Tuning a minibinder against tyrosine decarboxylase

The target is tyrosine decarboxylase from Mesangiospermae, possibly a single domain of it: MVMRLYGVENLQSYITKHIDLAKIFEEFVISDSRFEVVTPRNFSLVCFRLLPPPSDEDNGHKLNYDLMDYANSSGKIFICHTVLSGKLVLRFVVGAPLTEEHHIIAAWKLLQDEATKLLGNLSII

The starting binder has 82 residues: SNMTIFEAFKELIQNGTDKEKAQAMTYFVSLYEEFFYHMGKPVSVDMSSLSFSEQQKKAMSMLDDLEEEYGEEFDKEYGLDQ

All structures and binding effects described here are computed predictions, not laboratory measurements.

1. The first substitution is Q23E in the binder's second helix, where Gln23 rests against the target's Ile15, Ile19 and Phe43. Would the binder hold on more firmly with glutamate here? Yes, more firmly, according to the prediction, and Q23E becomes the current lead. Glu23 stays against Ile19 and Phe43 but lets go of Ile15, so the contacts do not explain the gain.

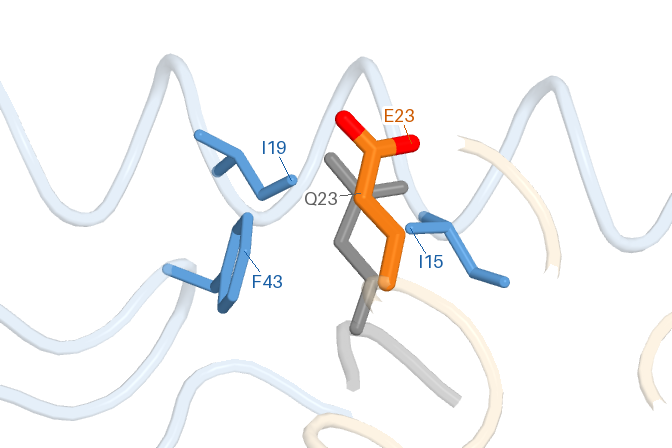
Q23E beside target Ile15, Ile19 and Phe43, with the old side chain in gray, the new one in orange and target residues in blue. These views use one predicted model apiece and draw its polar contacts as dashes; only those that persist from model to model count as bonds in the text.

2. I5W/G79I changes binder Ile5, which has no lasting target contact, and Gly79, a loop residue that grazes target Tyr14 and Pro97. Does this variant bind less well than the current lead? Yes, it is predicted to, and the pair is dropped. Trp5 reaches target Leu11, while Ile79 finds no steady partner. Nearby, binder Tyr78 gains target Pro97 and binder Leu80 loses target Gly7. A disturbed binder tail may be the cost, though neither substitution can be blamed alone.

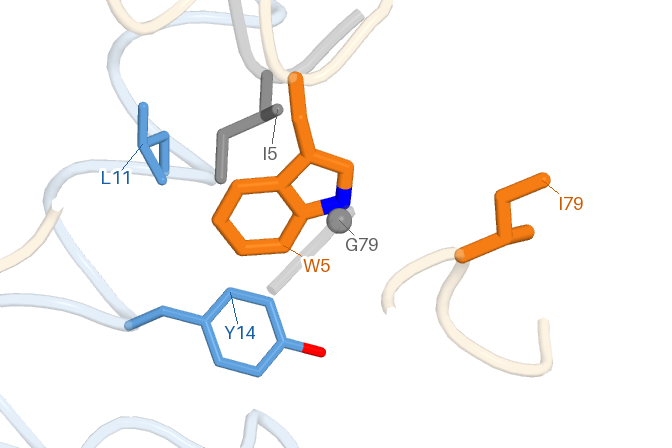
I5W/G79I, shown with target Leu11 and Tyr14.

3. E23M/Y27I alters the second helix. Binder Glu23 touches target Ile19 and Phe43, while binder Tyr27 lies against target Ile15, His18 and Ser44 and hydrogen-bonds to His18. Can the pair be considered beneficial? No, it is predicted to be severely detrimental, and the current lead stands. The variant cannot be placed reliably on the target, so there are no new contacts to read. Losing the tyrosine's ring and hydroxyl is a plausible cause, but Met23 may contribute.

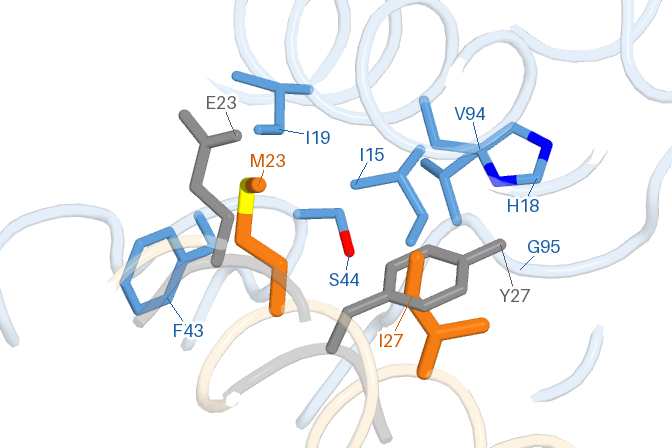
E23M/Y27I among target residues including Ile15, His18, Ile19, Phe43 and Ser44.

4. T26Q replaces binder Thr26, which leans on target Phe43. Is that bad news for binding? No, the prediction is neutral, and the current lead stays. Gln26 leans on the same ring, suggesting that either polar side chain can supply this contact.

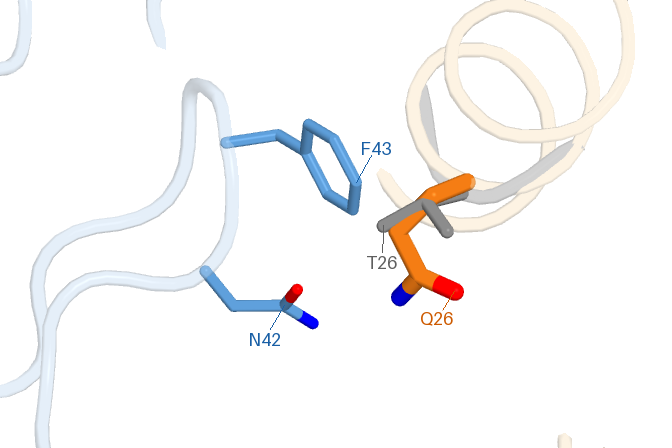
T26Q next to target Asn42 and Phe43.

5. S53E falls in the binder's third helix, where Ser53 makes no steady contact with the target. Would it give a firmer hold? No, the modelled hold is about as firm as before, and S53E is not kept. Glu53 finds no partner either, so its charge probably sits too far away to matter.

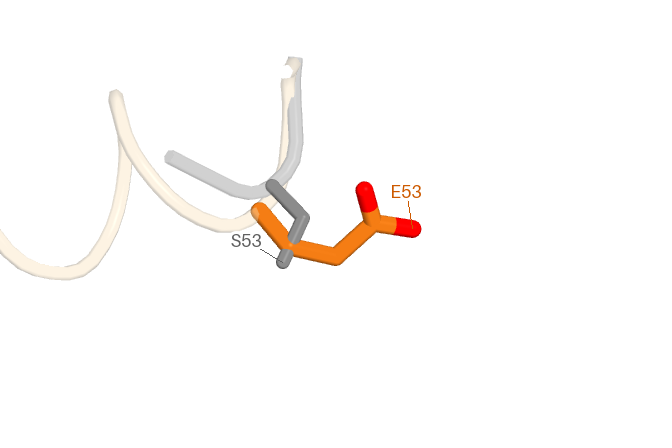
S53E, with no target residue close enough to be drawn.

6. E11D/L12T shortens neighbors in the first helix. Binder Glu11 touches target Arg4 and Val8, and binder Leu12 touches target Val8, Leu11 and Gln12. Does the variant bind less well than the current lead? Yes, computed binding falls, and the pair is set aside. Asp11 forms a salt bridge with Arg4 but leaves Val8, Thr12 only brushes Leu11, and binder Leu80 loses target Gly7. The new charge pair apparently cannot make up for the lost hydrophobic packing.

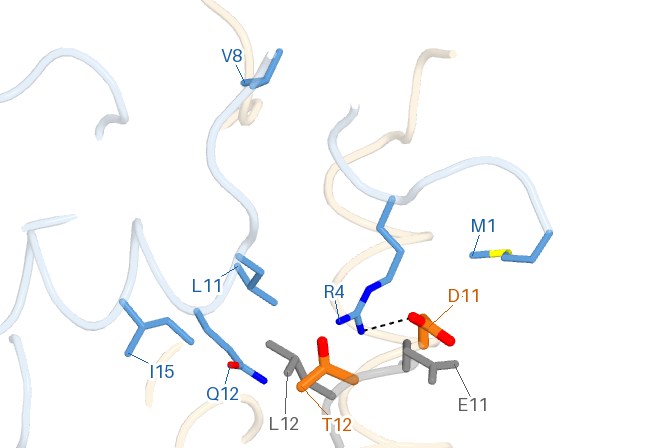
E11D/L12T facing target residues including Arg4, Val8, Leu11 and Gln12.

7. S1Y/Y78R changes binder Ser1, which has no stable target contact in the current lead, and binder Tyr78, which covers target Gly95. Does this count as beneficial? No, it is predicted to be detrimental and is not carried forward. Tyr1 remains unengaged, Arg78 hydrogen-bonds to the Gly95 backbone, and the binder shifts. Target Gln12 trades its hydrogen bond from binder Glu20 to Glu23, binder Tyr27 reaches Gly95, and target Gly7 loses binder Met3 and Leu80. The rearrangement may cost more than it returns.

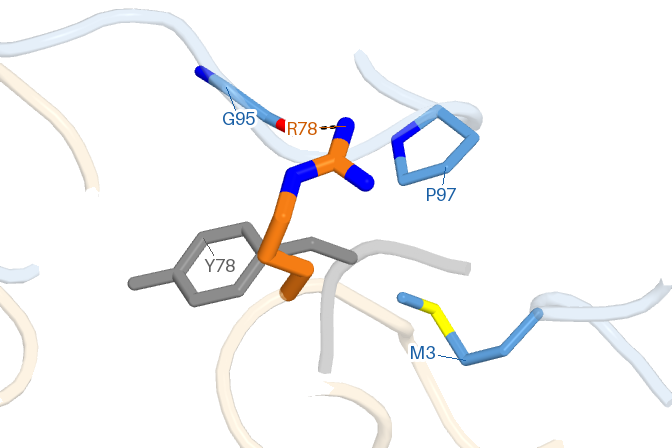
Y78R with target Met3, Gly95 and Pro97.

8. Y37L replaces binder Tyr37, which sits against target Cys80 and His81 and hydrogen-bonds to the histidine. Is this bad news? Yes, predicted binding suffers, so tyrosine stays. Leu37 settles against target Asn72 and Phe78 instead. Leucine is shorter and has no hydroxyl, which likely explains why it cannot replace the link to His81.

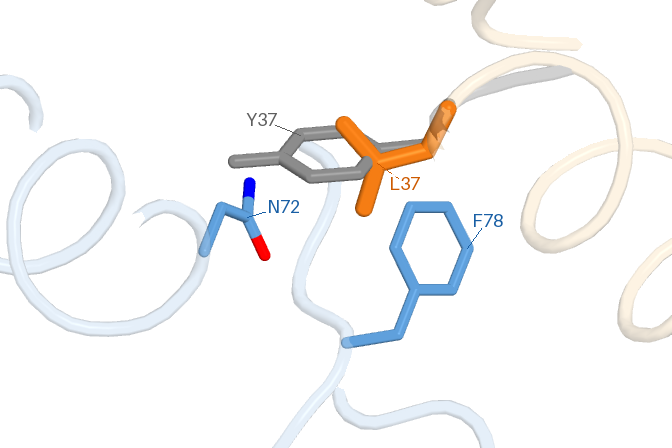
Y37L near target Asn72 and Phe78, with the old binder laid onto the new pose.

9. S1Y/A8L changes the binder's unengaged Ser1 along with Ala8, a first-helix residue touching target Leu11. Would these larger side chains grip more firmly? No, less firmly in the prediction, and both are discarded. Tyr1 skims target Leu5 and Gly7, while Leu8 meets target Gly7 and Val8. Binder Met3 loses Gly7 and Val8, and binder Leu80 loses Gly7, so the added bulk may be displacing existing contacts.

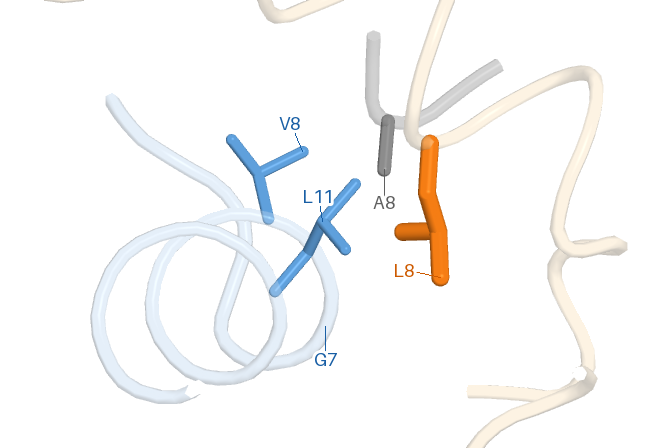
A8L beside target Gly7, Val8 and Leu11.

10. A8I/H38S replaces binder Ala8, on target Leu11, and binder His38, on target Phe78. Does this variant bind less well than the current lead? Yes, far less well by prediction, and it is dropped. Ile8 spans target Gly7, Val8 and Leu11, and Ser38 still touches Phe78, but binder Met3 and Leu80 again come off Gly7. Crowding at position 8 and a smaller surface at position 38 could both contribute.

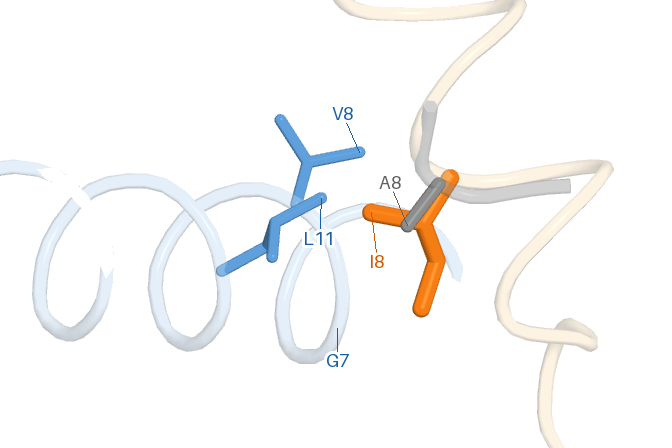
A8I beside target Gly7, Val8 and Leu11.

11. A8V changes only the binder alanine that touches target Leu11. Can this modest enlargement be called beneficial? No, its computed effect is detrimental, and alanine stays. Val8 contacts target Gly7, Val8 and Leu11, but the binder shifts and its Met3 and Leu80 leave Gly7. With no accompanying substitution, this round suggests that even valine is too bulky for the space.

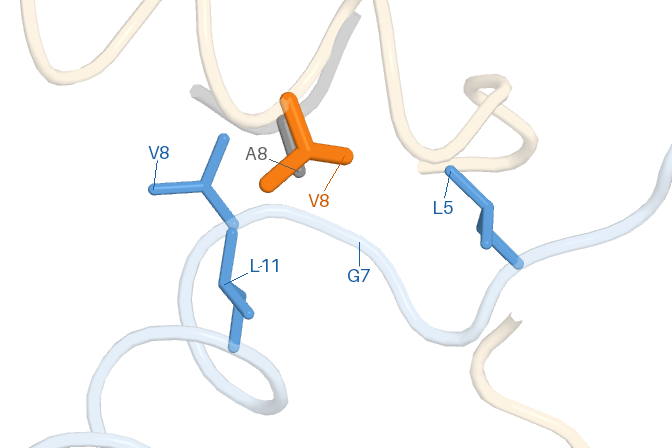
A8V with target Leu5, Gly7, Val8 and Leu11.

12. E34R reverses the charge of binder Glu34, which lightly brushes target Phe78, Cys80 and Val93. Does that spell trouble? No, it is neutral news for predicted binding, and the current lead is unchanged. Arg34 lies against target Phe78 and Gly95. Neither side chain forms a salt bridge with the target, which may be why either charge is tolerated.

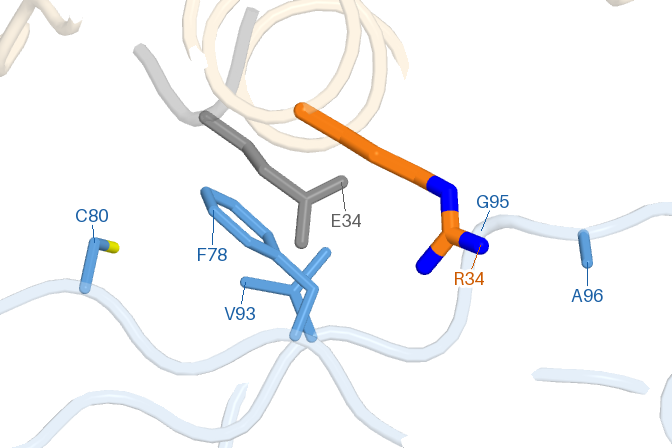
E34R among target Phe78, Cys80, Val93, Gly95 and Ala96.

13. A24L enlarges binder Ala24, which only just reaches target Ile15 from the second helix. Would leucine give a firmer hold? No, the predicted hold is weaker, and A24L is left behind. Leu24 rests against target Leu11 and Ile15, so the contacts alone do not explain the decline. It may simply fit poorly in a tight space.

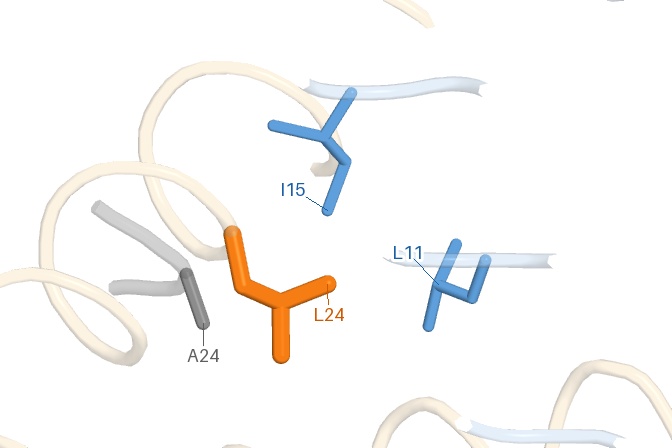
A24L facing target Leu11 and Ile15.

14. A8F puts an aromatic ring where binder Ala8 meets target Leu11. Does it bind less well than the current lead? Yes, predicted binding is far worse, and alanine is retained. No trustworthy bound arrangement emerges. Together with the valine, leucine and isoleucine variants, this points to a site with room for little more than a methyl group.

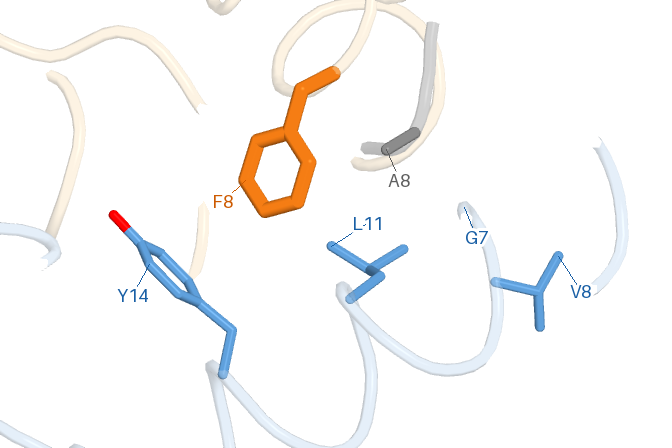
A8F with target Gly7, Val8, Leu11 and Tyr14.

15. S30N changes binder Ser30, which touches target Val93 from the middle of the second helix. Can it be regarded as beneficial? Yes, it is predicted to be, and S30N joins Q23E in the current lead. Asn30 keeps Val93, adds target Leu45 and hydrogen-bonds to the backbone of target Asn42. Binder Gln82 also picks up target Pro97 and Leu98. The longer amide probably reaches a polar partner that serine could not.

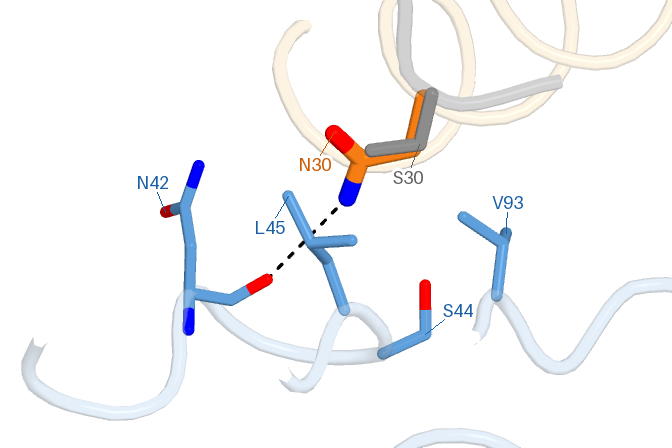
S30N among target Asn42, Ser44, Leu45 and Val93.

16. T26Q/E77I replaces binder Thr26, on target Phe43, and binder Glu77, which grazes target Ala96 and Pro97. Is the pair bad news? No, good news: predicted binding rises, and both enter the current lead. Gln26 covers target Asn42 as well as Phe43, while Ile77 still only grazes the same partners. Binder Asn30 gains a hydrogen bond to target Ser44, and binder Glu34 and Tyr37 settle onto target Phe78, although binder His38 and Gln82 lose target Cys80 and Leu98, respectively. T26Q was neutral in round 4, so the gain could reflect Ile77, cooperation between Gln26 and Asn30, or both.

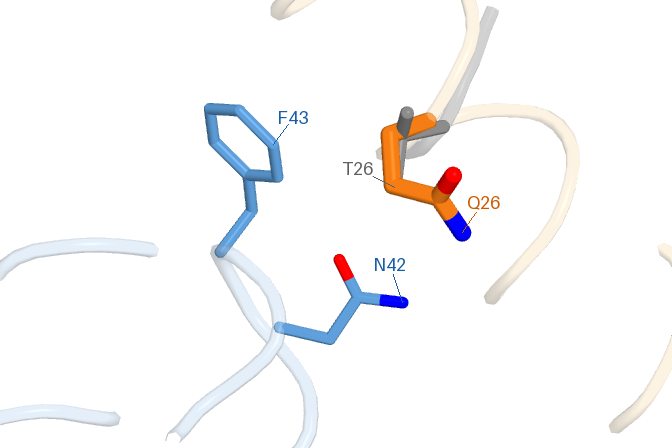
T26Q alongside target Asn42 and Phe43.

17. E23H replaces binder Glu23, which now rests on target Phe43 alone. Would histidine hold the target more firmly? No, less firmly, the prediction says, so glutamate stays. His23 also touches Phe43, but binder Asn30 loses its hydrogen bond to target Ser44. The cost may therefore be indirect, felt further along the helix.

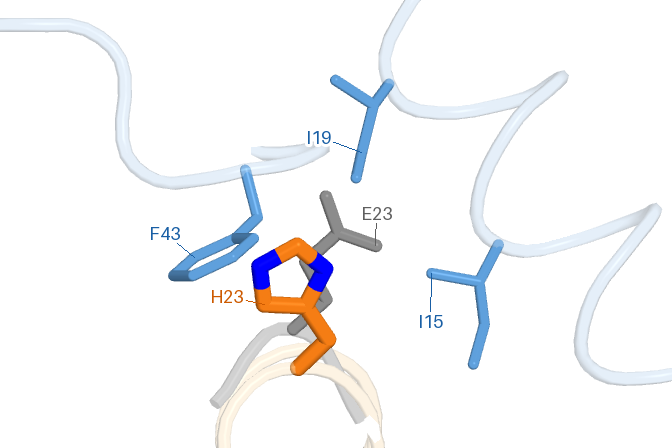
E23H near target Ile15, Ile19 and Phe43.

18. Q26E/Y27N changes binder Gln26, on target Asn42 and Phe43, and binder Tyr27, which contacts target Ile15 and Ser44 and hydrogen-bonds to target His18. Does this variant bind less well than the current lead? Yes, it is predicted to, and it is not kept. Glu26 hydrogen-bonds to Asn42 and keeps Phe43, but Asn27 retains only Ile15, and binder Asn30 loses its bond to Ser44. As in round 3, losing the tyrosine is a likely cause, though neither round isolates it.

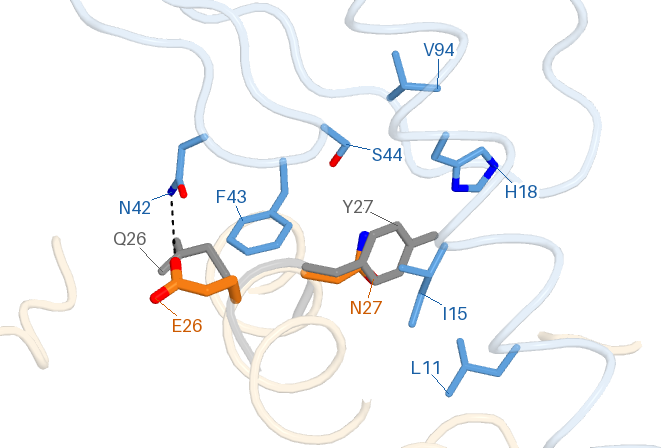
Q26E/Y27N with target residues including Ile15, His18, Asn42, Phe43 and Ser44.

The best design overall comes from round 16 and carries Q23E/T26Q/S30N/E77I. It is predicted to bind far better than the starting design, and its interface is modelled with confidence.

Its sequence is: SNMTIFEAFKELIQNGTDKEKAEAMQYFVNLYEEFFYHMGKPVSVDMSSLSFSEQQKKAMSMLDDLEEEYGEEFDKIYGLDQ

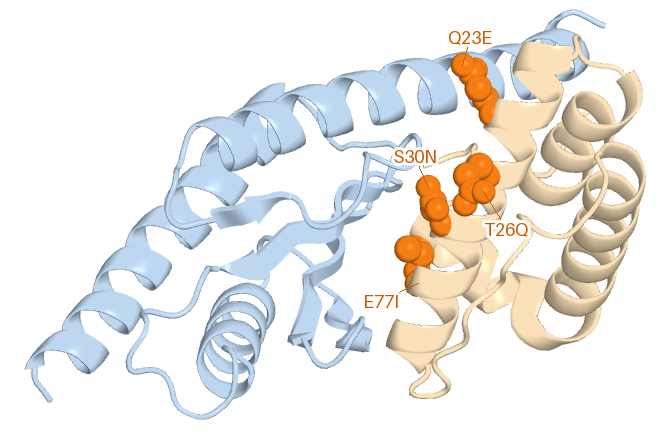
The whole final complex, with the target in pale blue, the binder in pale orange and side chains that differ from the start as orange spheres.

So what does this target want from a binder? The predictions favor a second helix that combines packing with well-placed hydrogen bonds. At binder position 23, beside target Phe43, glutamate does better than glutamine or histidine. Binder Asn30 links to the target's Asn42 backbone and Ser44, with binder Gln26 a compatible neighbor. Tyrosines appear to suit binder positions 27 and 37, where they pack against and hydrogen-bond to target His18 and His81, respectively, with the cleaner evidence at 37. Binder Glu20 hydrogen-bonds to target Gln12 and binder Glu33 pairs with target Arg91, although neither was varied.

Around target Gly7, Val8 and Leu11, the predictions favor close hydrophobic cover from binder Met3, Phe9, Leu12 and Leu80, with small alanines at binder positions 8 and 24. Binder positions 34 and 53 appear more forgiving. The changes to avoid are enlarging those alanines, trimming the tyrosines at 27 and 37, and pulling binder Met3 or Leu80 away from target Gly7, even when the substitution brings new contacts of its own.